# Mutating an antibody Fv against a Lachnospiraceae anti-sigma factor

The starting design is an antibody Fv set against a largely helical face of its target, an anti-sigma regulatory factor (Ser/Thr protein kinase) from Lachnospiraceae.

Target sequence: MVEKHELQIDATTENLQAVLDFVDEHLDRLNCSAKARMQIDIAVEEIFVNIASYAYSPETGKAILKVESDEETGMVRIALADCGIPYNPLEKGDPDVTLAAEDREIGGLGVYMVKKSMDDVLYEFKDGWNVLTLIKRC

Starting Fv: VH: QVQLVQSGAEVKKPGASVKVSCKASGYNILMGIINWMRQAPGQGLEWMGWIIPLLGIAKYADKFQGRVTFTLDTSISTAYMELSRLRSDDTAVYYCARSFFSVSYLPYWGQGTLVTVSS VL: DVVMTQSPLSLPVTLGQPASISCRSSQSLLDSDGDNLLHWYLQKPGQSPQLLIYKASNRYSGVPDRFSGSGSGTDFTLKISRVEAEDVGVYYCMQTLKYPYTFGQGTKLEIK

A model of the two together, with the target as the first chain:
Amino acid sequence: MVEKHELQIDATTENLQAVLDFVDEHLDRLNCSAKARMQIDIAVEEIFVNIASYAYSPETGKAILKVESDEETGMVRIALADCGIPYNPLEKGDPDVTLAAEDREIGGLGVYMVKKSMDDVLYEFKDGWNVLTLIKRC
Amino acid sequence: QVQLVQSGAEVKKPGASVKVSCKASGYNILMGIINWMRQAPGQGLEWMGWIIPLLGIAKYADKFQGRVTFTLDTSISTAYMELSRLRSDDTAVYYCARSFFSVSYLPYWGQGTLVTVSS
Amino acid sequence: DVVMTQSPLSLPVTLGQPASISCRSSQSLLDSDGDNLLHWYLQKPGQSPQLLIYKASNRYSGVPDRFSGSGSGTDFTLKISRVEAEDVGVYYCMQTLKYPYTFGQGTKLEIK
């Protein structure tokens, strides 16, 4: 069974917990493993914080989250959308996360953690919207 | 709500070590980065470094390299800062602060821990 | 290290009047995305610092709109349009572009 749910919310860090709660309710219905839930939560948090921090800067705006899940396969698709300035975070190079961190800036760490946590991450800018889609099998 | 609760004030002699704890609640400590700062009495803020709990990687400001160590006990959601070979000019309030992976500004701070180094 | 220089270091202000604090860095704080990695904090007496402004001009959630930030590159300004009694404390700018992260010396705002 494929379920679809949507949340529209102001893109602010105050609303982050509400966003995570919304996603976690869907993951609970799928009996998502603790590891997969953590990985999805990391990715959702980092993308939403990016929208809150950058998309409408210096103003505020809305984010839209759409969650699609398939109970048979355990596949979850989470789209996070904003109508801020066009920005594809996937174009950043991966940081060097070796033990020599003192020679390495942490720029791009958020996107790296998203890519590492998900099975796939897709970006599209369409009709004035940035849409970033997170794909994970629970 | 995100909270960082630090251990209580400490008095140490020169040459000793101190270990300050920072207990996280309201979020999973593995999510984001923990920074450590200090503030000498009547002085400004000084960054000491950070730790990324999920990766176990730490960065130390050069000034503290070799004297400071950041550690974690994730089972109790707690980060630690240990400063060794203490001197009187290490007297300060020590702060932990959390950021997200994607940002470097610090929205969440602990209440601070006064460490006094005197003979 | 990136040196952050604030002025003034002491700022007595009449209640209800505007205040302006300058922060200058020894090198540009623009990152590769064009963001200024300069942030402003207020430390009220006896409290830990609290975030006011991030990336030069963005007001953090819950911060009153009488606070605003501006500037780019090396020169930055924090403004308070009408100072209130609760604004008393020490204001710090912080750069996070280069290690080590560094703070300005602080600007102590007092009501005269």

Numbering is sequential along each chain, and binder residues are marked VH or VL. In CDR-H3, VH F100 and F101 lie against target side chains including L16, V49, I42 and M113. VH R98 forms a salt bridge with target E45, and VH S102 hydrogen-bonds to target E46. VL reaches neighbouring helices and loops.

All structures and binding outcomes here are computer predictions, not measurements. Each mutant is built on and compared with the reference, the best design so far.

## VH S102→K / VL S61→V

Problem: What follows when these serines become lysine and valine?

Solution: The pair is predicted to be strongly deleterious. In the reference, VH S102 hydrogen-bonds to target E46 through backbone and side chain, and VL S61 touches target E14. Lysine may be too long, but the mutant has no reliable structure to confirm this.

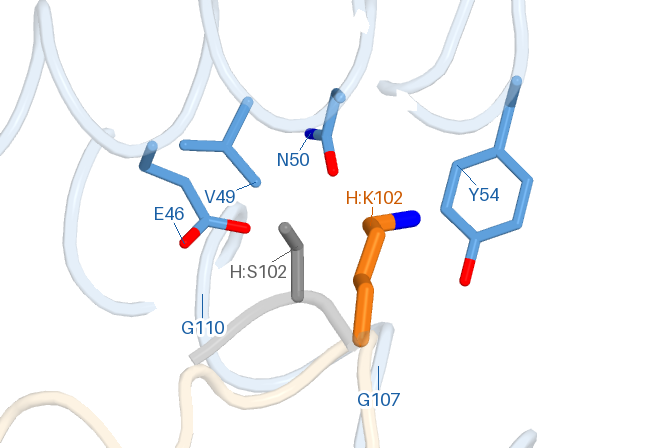
VH S102→K near target E46 and N50, with the old side chain gray, the new one orange and target residues blue. Each close-up shows one of several predicted models, with close polar atoms joined by dashes; the discussion ignores those that don't recur across predictions.

## VL D33→N

Problem: Can an amide stand in for this carboxylate?

Solution: The mutation is predicted to destabilize the complex. VL D33 forms a salt bridge with target K92. The mutant's placement is uncertain, but asparagine is similar in size, suggesting that charge matters.

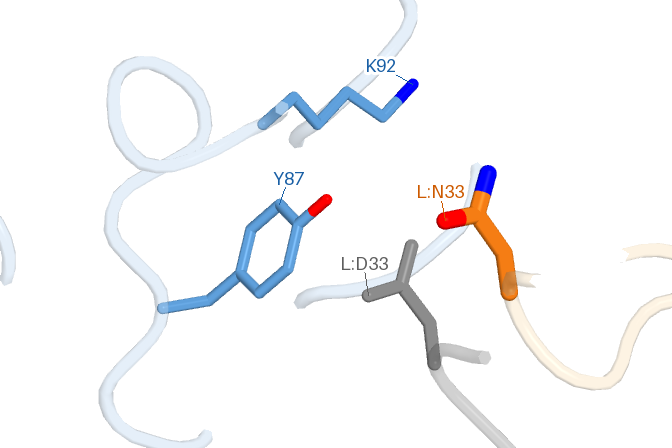
VL D33→N beside target Y87 and K92.

## VH L55→P / VL N58→F

Problem: How do proline in CDR-H2 and phenylalanine in CDR-L2 fare?

Solution: They are predicted to be highly deleterious, and no dependable pose emerges. VH L55 only grazes the target, while VL N58 hydrogen-bonds to target S57. Phenylalanine cannot supply that bond, and proline may distort its loop.

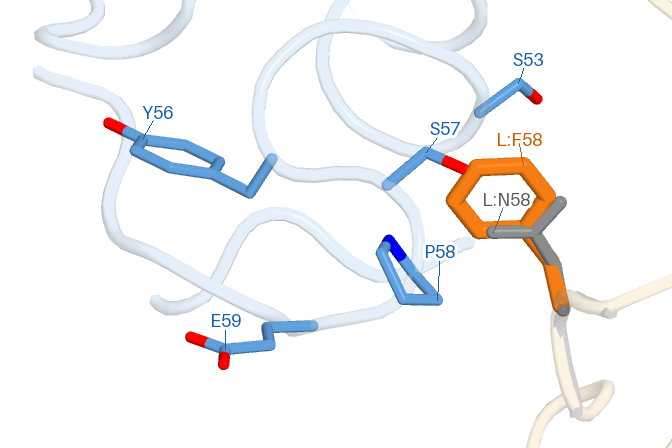
VL N58→F, laid onto the reference pose, near target S53, Y56 and S57.

## VH S102→R / VL L97→D / VL Y101→L

Problem: What comes of altering CDR-H3 and CDR-L3 together?

Solution: Severe destabilization is predicted. The original VL residues make little or no target contact, so suspicion falls on disturbing the bonds from VH S102 to target E46. The mutant cannot be placed reliably, leaving the cause open.

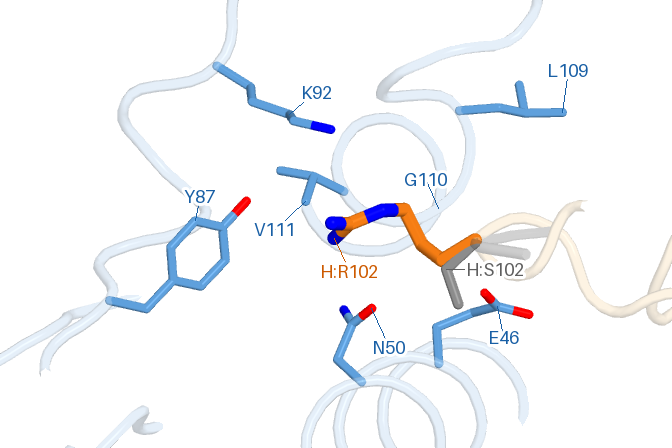
VH S102→R near target E46, N50 and Y87.

## VH V103→F / VL G34→E / VL D35→G

Problem: What if CDR-H3 gains a ring while a CDR-L1 acid shifts one place?

Solution: The combination is predicted to be beneficial and becomes the reference. Where valine skimmed target V49 and S53, VH F103 rests against both and N50, plausibly covering the helix better. VL E34 brushes target K92, VL G35 gives up a faint contact with target Y54, and VH K59 stops packing against target E102. No mutation can take sole credit.

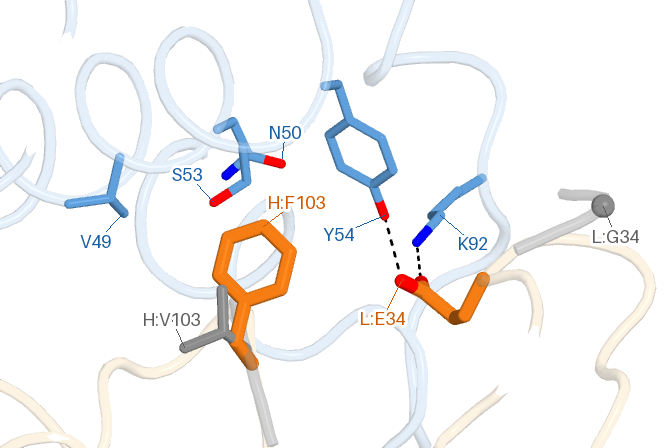
VH V103→F and VL G34→E with target V49, N50, S53 and K92.

## VH I52→Y / VH I57→Q

Problem: How does CDR-H2 respond to more polar side chains?

Solution: The mutant is predicted to destabilize the complex greatly. VH I52 lightly touches target L109, and VH I57 leans on target V97. These nonpolar partners may prefer aliphatic neighbours, though the new geometry is unresolved.

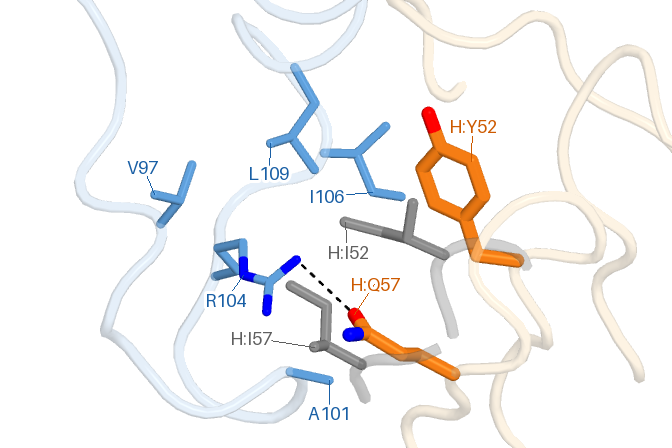
VH I52→Y and VH I57→Q near target V97, I106 and L109.

## VH I52→V / VH I57→N / VL Y54→R

Problem: What about smaller replacements there, plus a framework arginine?

Solution: A strongly deleterious effect is predicted, with no trustworthy pose. Like glutamine, asparagine at VH 57 may suit target V97 poorly. Replacing VL Y54, which skims target A52 and S53, could also contribute.

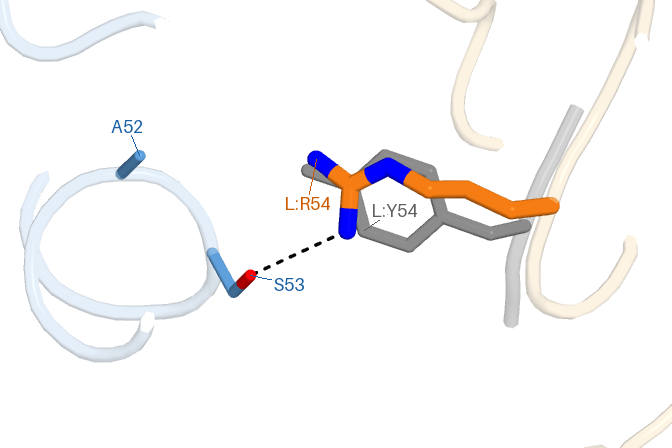
VL Y54→R beside target A52 and S53.

## VH K59→S / VH F101→L / VH F103→T

Problem: What happens when these three side chains shrink?

Solution: The complex is predicted to be much less stable. In the reference, VH K59 hydrogen-bonds to the backbone of target E102, VH F101 sits against target I42, E46, L109 and M113, and VH F103 covers target V49, N50 and S53. Shorter residues probably leave gaps, although the mutant's arrangement is uncertain.

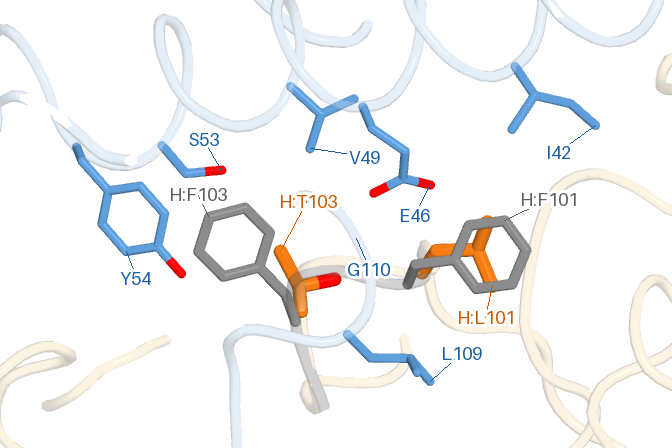
VH F101→L and VH F103→T with target I42, E46, V49 and S53.

## VH L54→Y

Problem: How does tyrosine compare with this CDR-H2 leucine?

Solution: It is predicted to stabilize the complex and is carried forward. Leucine packs only against target M113. Tyrosine keeps that contact, adds target M38, I42 and K116, and hydrogen-bonds to target Q39. A ring tipped with a hydroxyl appears to suit this nonpolar patch and its polar rim.

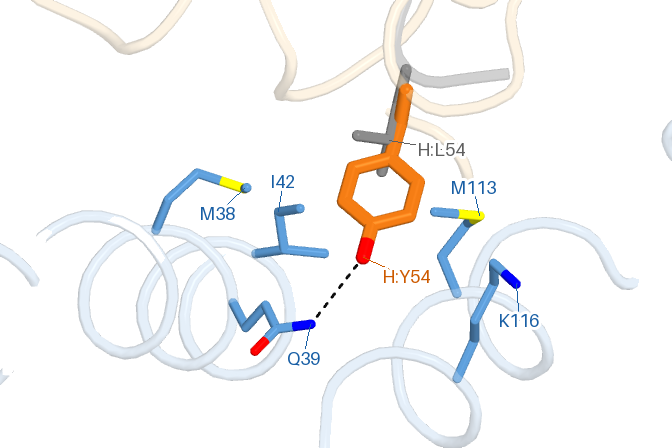
VH L54→Y among target M38, Q39, I42, M113 and K116.

## VH S104→G / VL E34→G

Problem: What do two glycines, one a reversion, do?

Solution: They are predicted to be beneficial, giving a new reference. VL E34, by now bonded to target Y54 and K92, loses both links, but VL D33 takes up the K92 salt bridge and gains packing and a hydrogen bond with target Y87. One well-placed acid may suffice here.

VH 104 has no lasting target contact before or after, so contacts cannot explain its role. Elsewhere, VH I33, W50 and K59 lose contacts with target L109, I106 and E102, respectively.

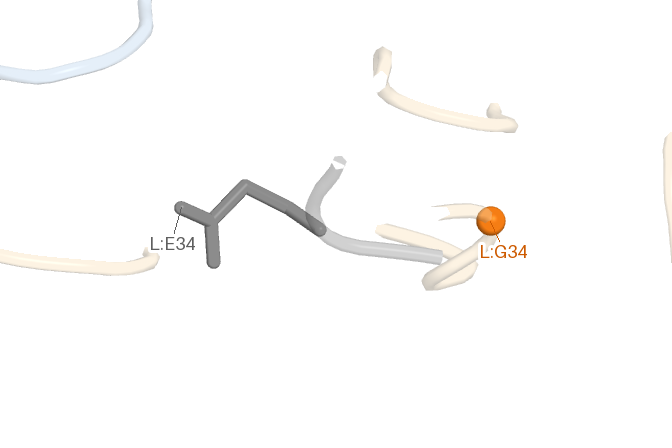
VL E34→G, with the old binder laid onto the new pose and no target residue near enough to draw.

## VL S32→E

Problem: What does an extra acid in CDR-L1 do?

Solution: It is predicted to be neutral and is not kept. Glutamate, like serine, only grazes target K92, forming no salt bridge. Elsewhere contacts shuffle: target I106, for example, gains VH W50 and loses VL Y101.

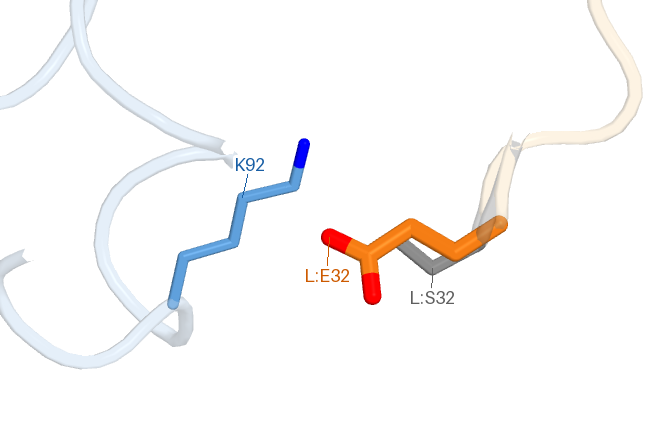
VL S32→E near target K92.

## VH S102→R

Problem: How does this arginine behave alone?

Solution: It is predicted to be strongly deleterious. Serine hydrogen-bonds to target E46, and although arginine offers that acid an opposite charge, no credible pose results. The site probably has room only for a small residue.

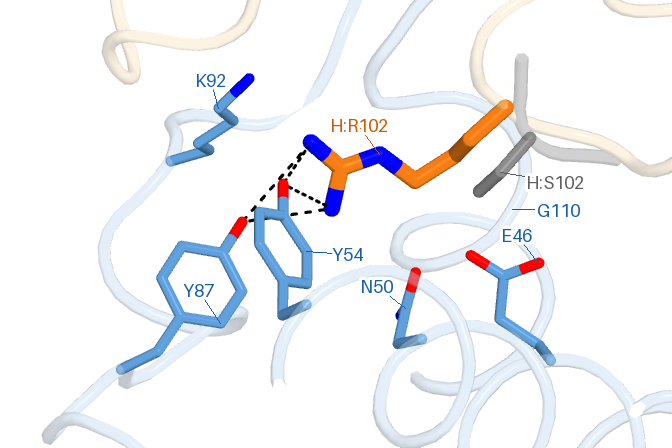
VH S102→R near target E46, N50 and Y54.

## VH F103→L / VL D33→L / VL L97→M

Problem: What is the effect of two leucines and a methionine?

Solution: The set is predicted to destabilize the complex. VH L103 keeps target Y54 but loses N50 and S53. VL L33 still lies against target Y54 and Y87, without the hydrogen bond or K92 salt bridge, and VL M97 loses a backbone hydrogen bond to target I106. New bonds from VL D31 and K55 to target Y54 and S53 apparently fail to compensate.

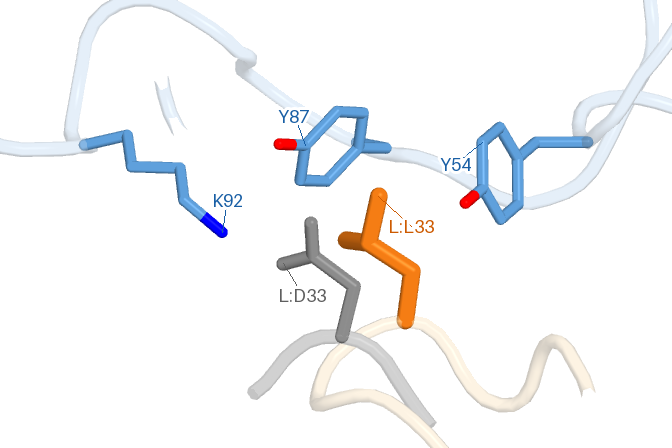
VL D33→L with target Y54, Y87 and K92.

## VH R98→K / VH F103→S

Problem: What if CDR-H3 swaps one base for another and a ring for serine?

Solution: The prediction is deleterious. VH K98 scarcely reaches target E45, losing the salt bridge, perhaps because lysine is shorter. VH S103 lets go of target N50, S53 and Y54. Either loss could be responsible.

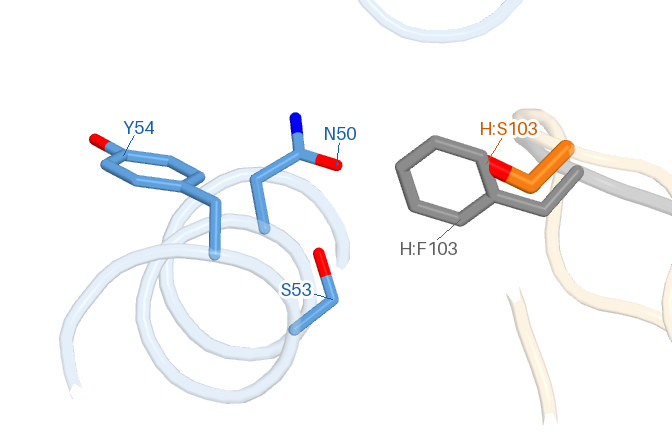
VH F103→S near target N50, S53 and Y54.

## VH F101→W / VH S102→D

Problem: How do a larger ring and an adjacent acid fare?

Solution: They are predicted to destabilize the complex sharply. VH W101 retains much of the packing but trades target L109 for G110 and loses the backbone bond to E46. VH D102 bonds to the backbone of target G110, but replaces serine's bonds to E46 with a nearby negative charge, which probably repels it.

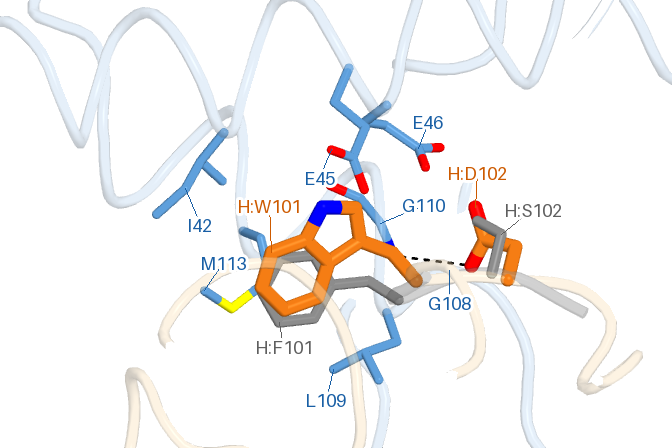
VH F101→W and VH S102→D with target I42, E46, G110 and M113.

## The resulting design

The best design carries VH L54→Y / VH V103→F / VH S104→G / VL D35→G and is predicted to form a far more stable complex than the starting Fv.

Final Fv: VH: QVQLVQSGAEVKKPGASVKVSCKASGYNILMGIINWMRQAPGQGLEWMGWIIPYLGIAKYADKFQGRVTFTLDTSISTAYMELSRLRSDDTAVYYCARSFFSFGYLPYWGQGTLVTVSS VL: DVVMTQSPLSLPVTLGQPASISCRSSQSLLDSDGGNLLHWYLQKPGQSPQLLIYKASNRYSGVPDRFSGSGSGTDFTLKISRVEAEDVGVYYCMQTLKYPYTFGQGTKLEIK

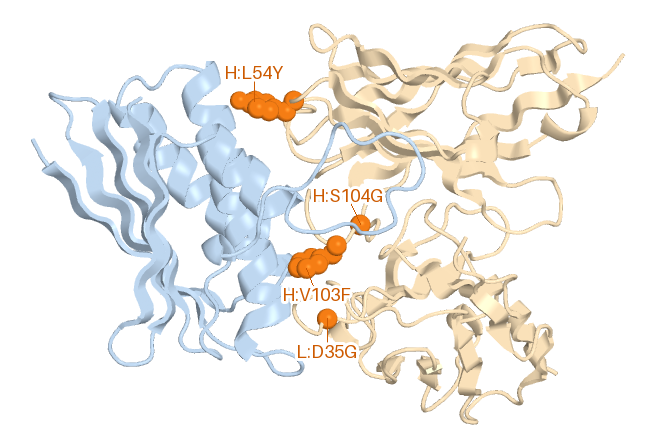
The final complex, with the target pale blue, the binder pale orange and side chains that differ from the start as orange spheres.

## What this target wants

The predictions favor aromatic residues against the target's helices: tyrosine at VH 54, reaching target M113 and Q39, and phenylalanines at VH 101 and 103, beside the untested VH F100. Of these, only the tyrosine is supported by a single mutation.

They also favor closely fitted polar partners: serine at VH 102 for target E46, aspartate at VL 33 for target K92 and Y87, and probably arginine at VH 98 for target E45.

They argue against long or charged residues at VH 102 and against neutralizing VL 33. Less certainly, since the evidence comes from combined mutations, they disfavor shrinking the CDR-H3 rings or putting a polar residue at VH 57, opposite target V97.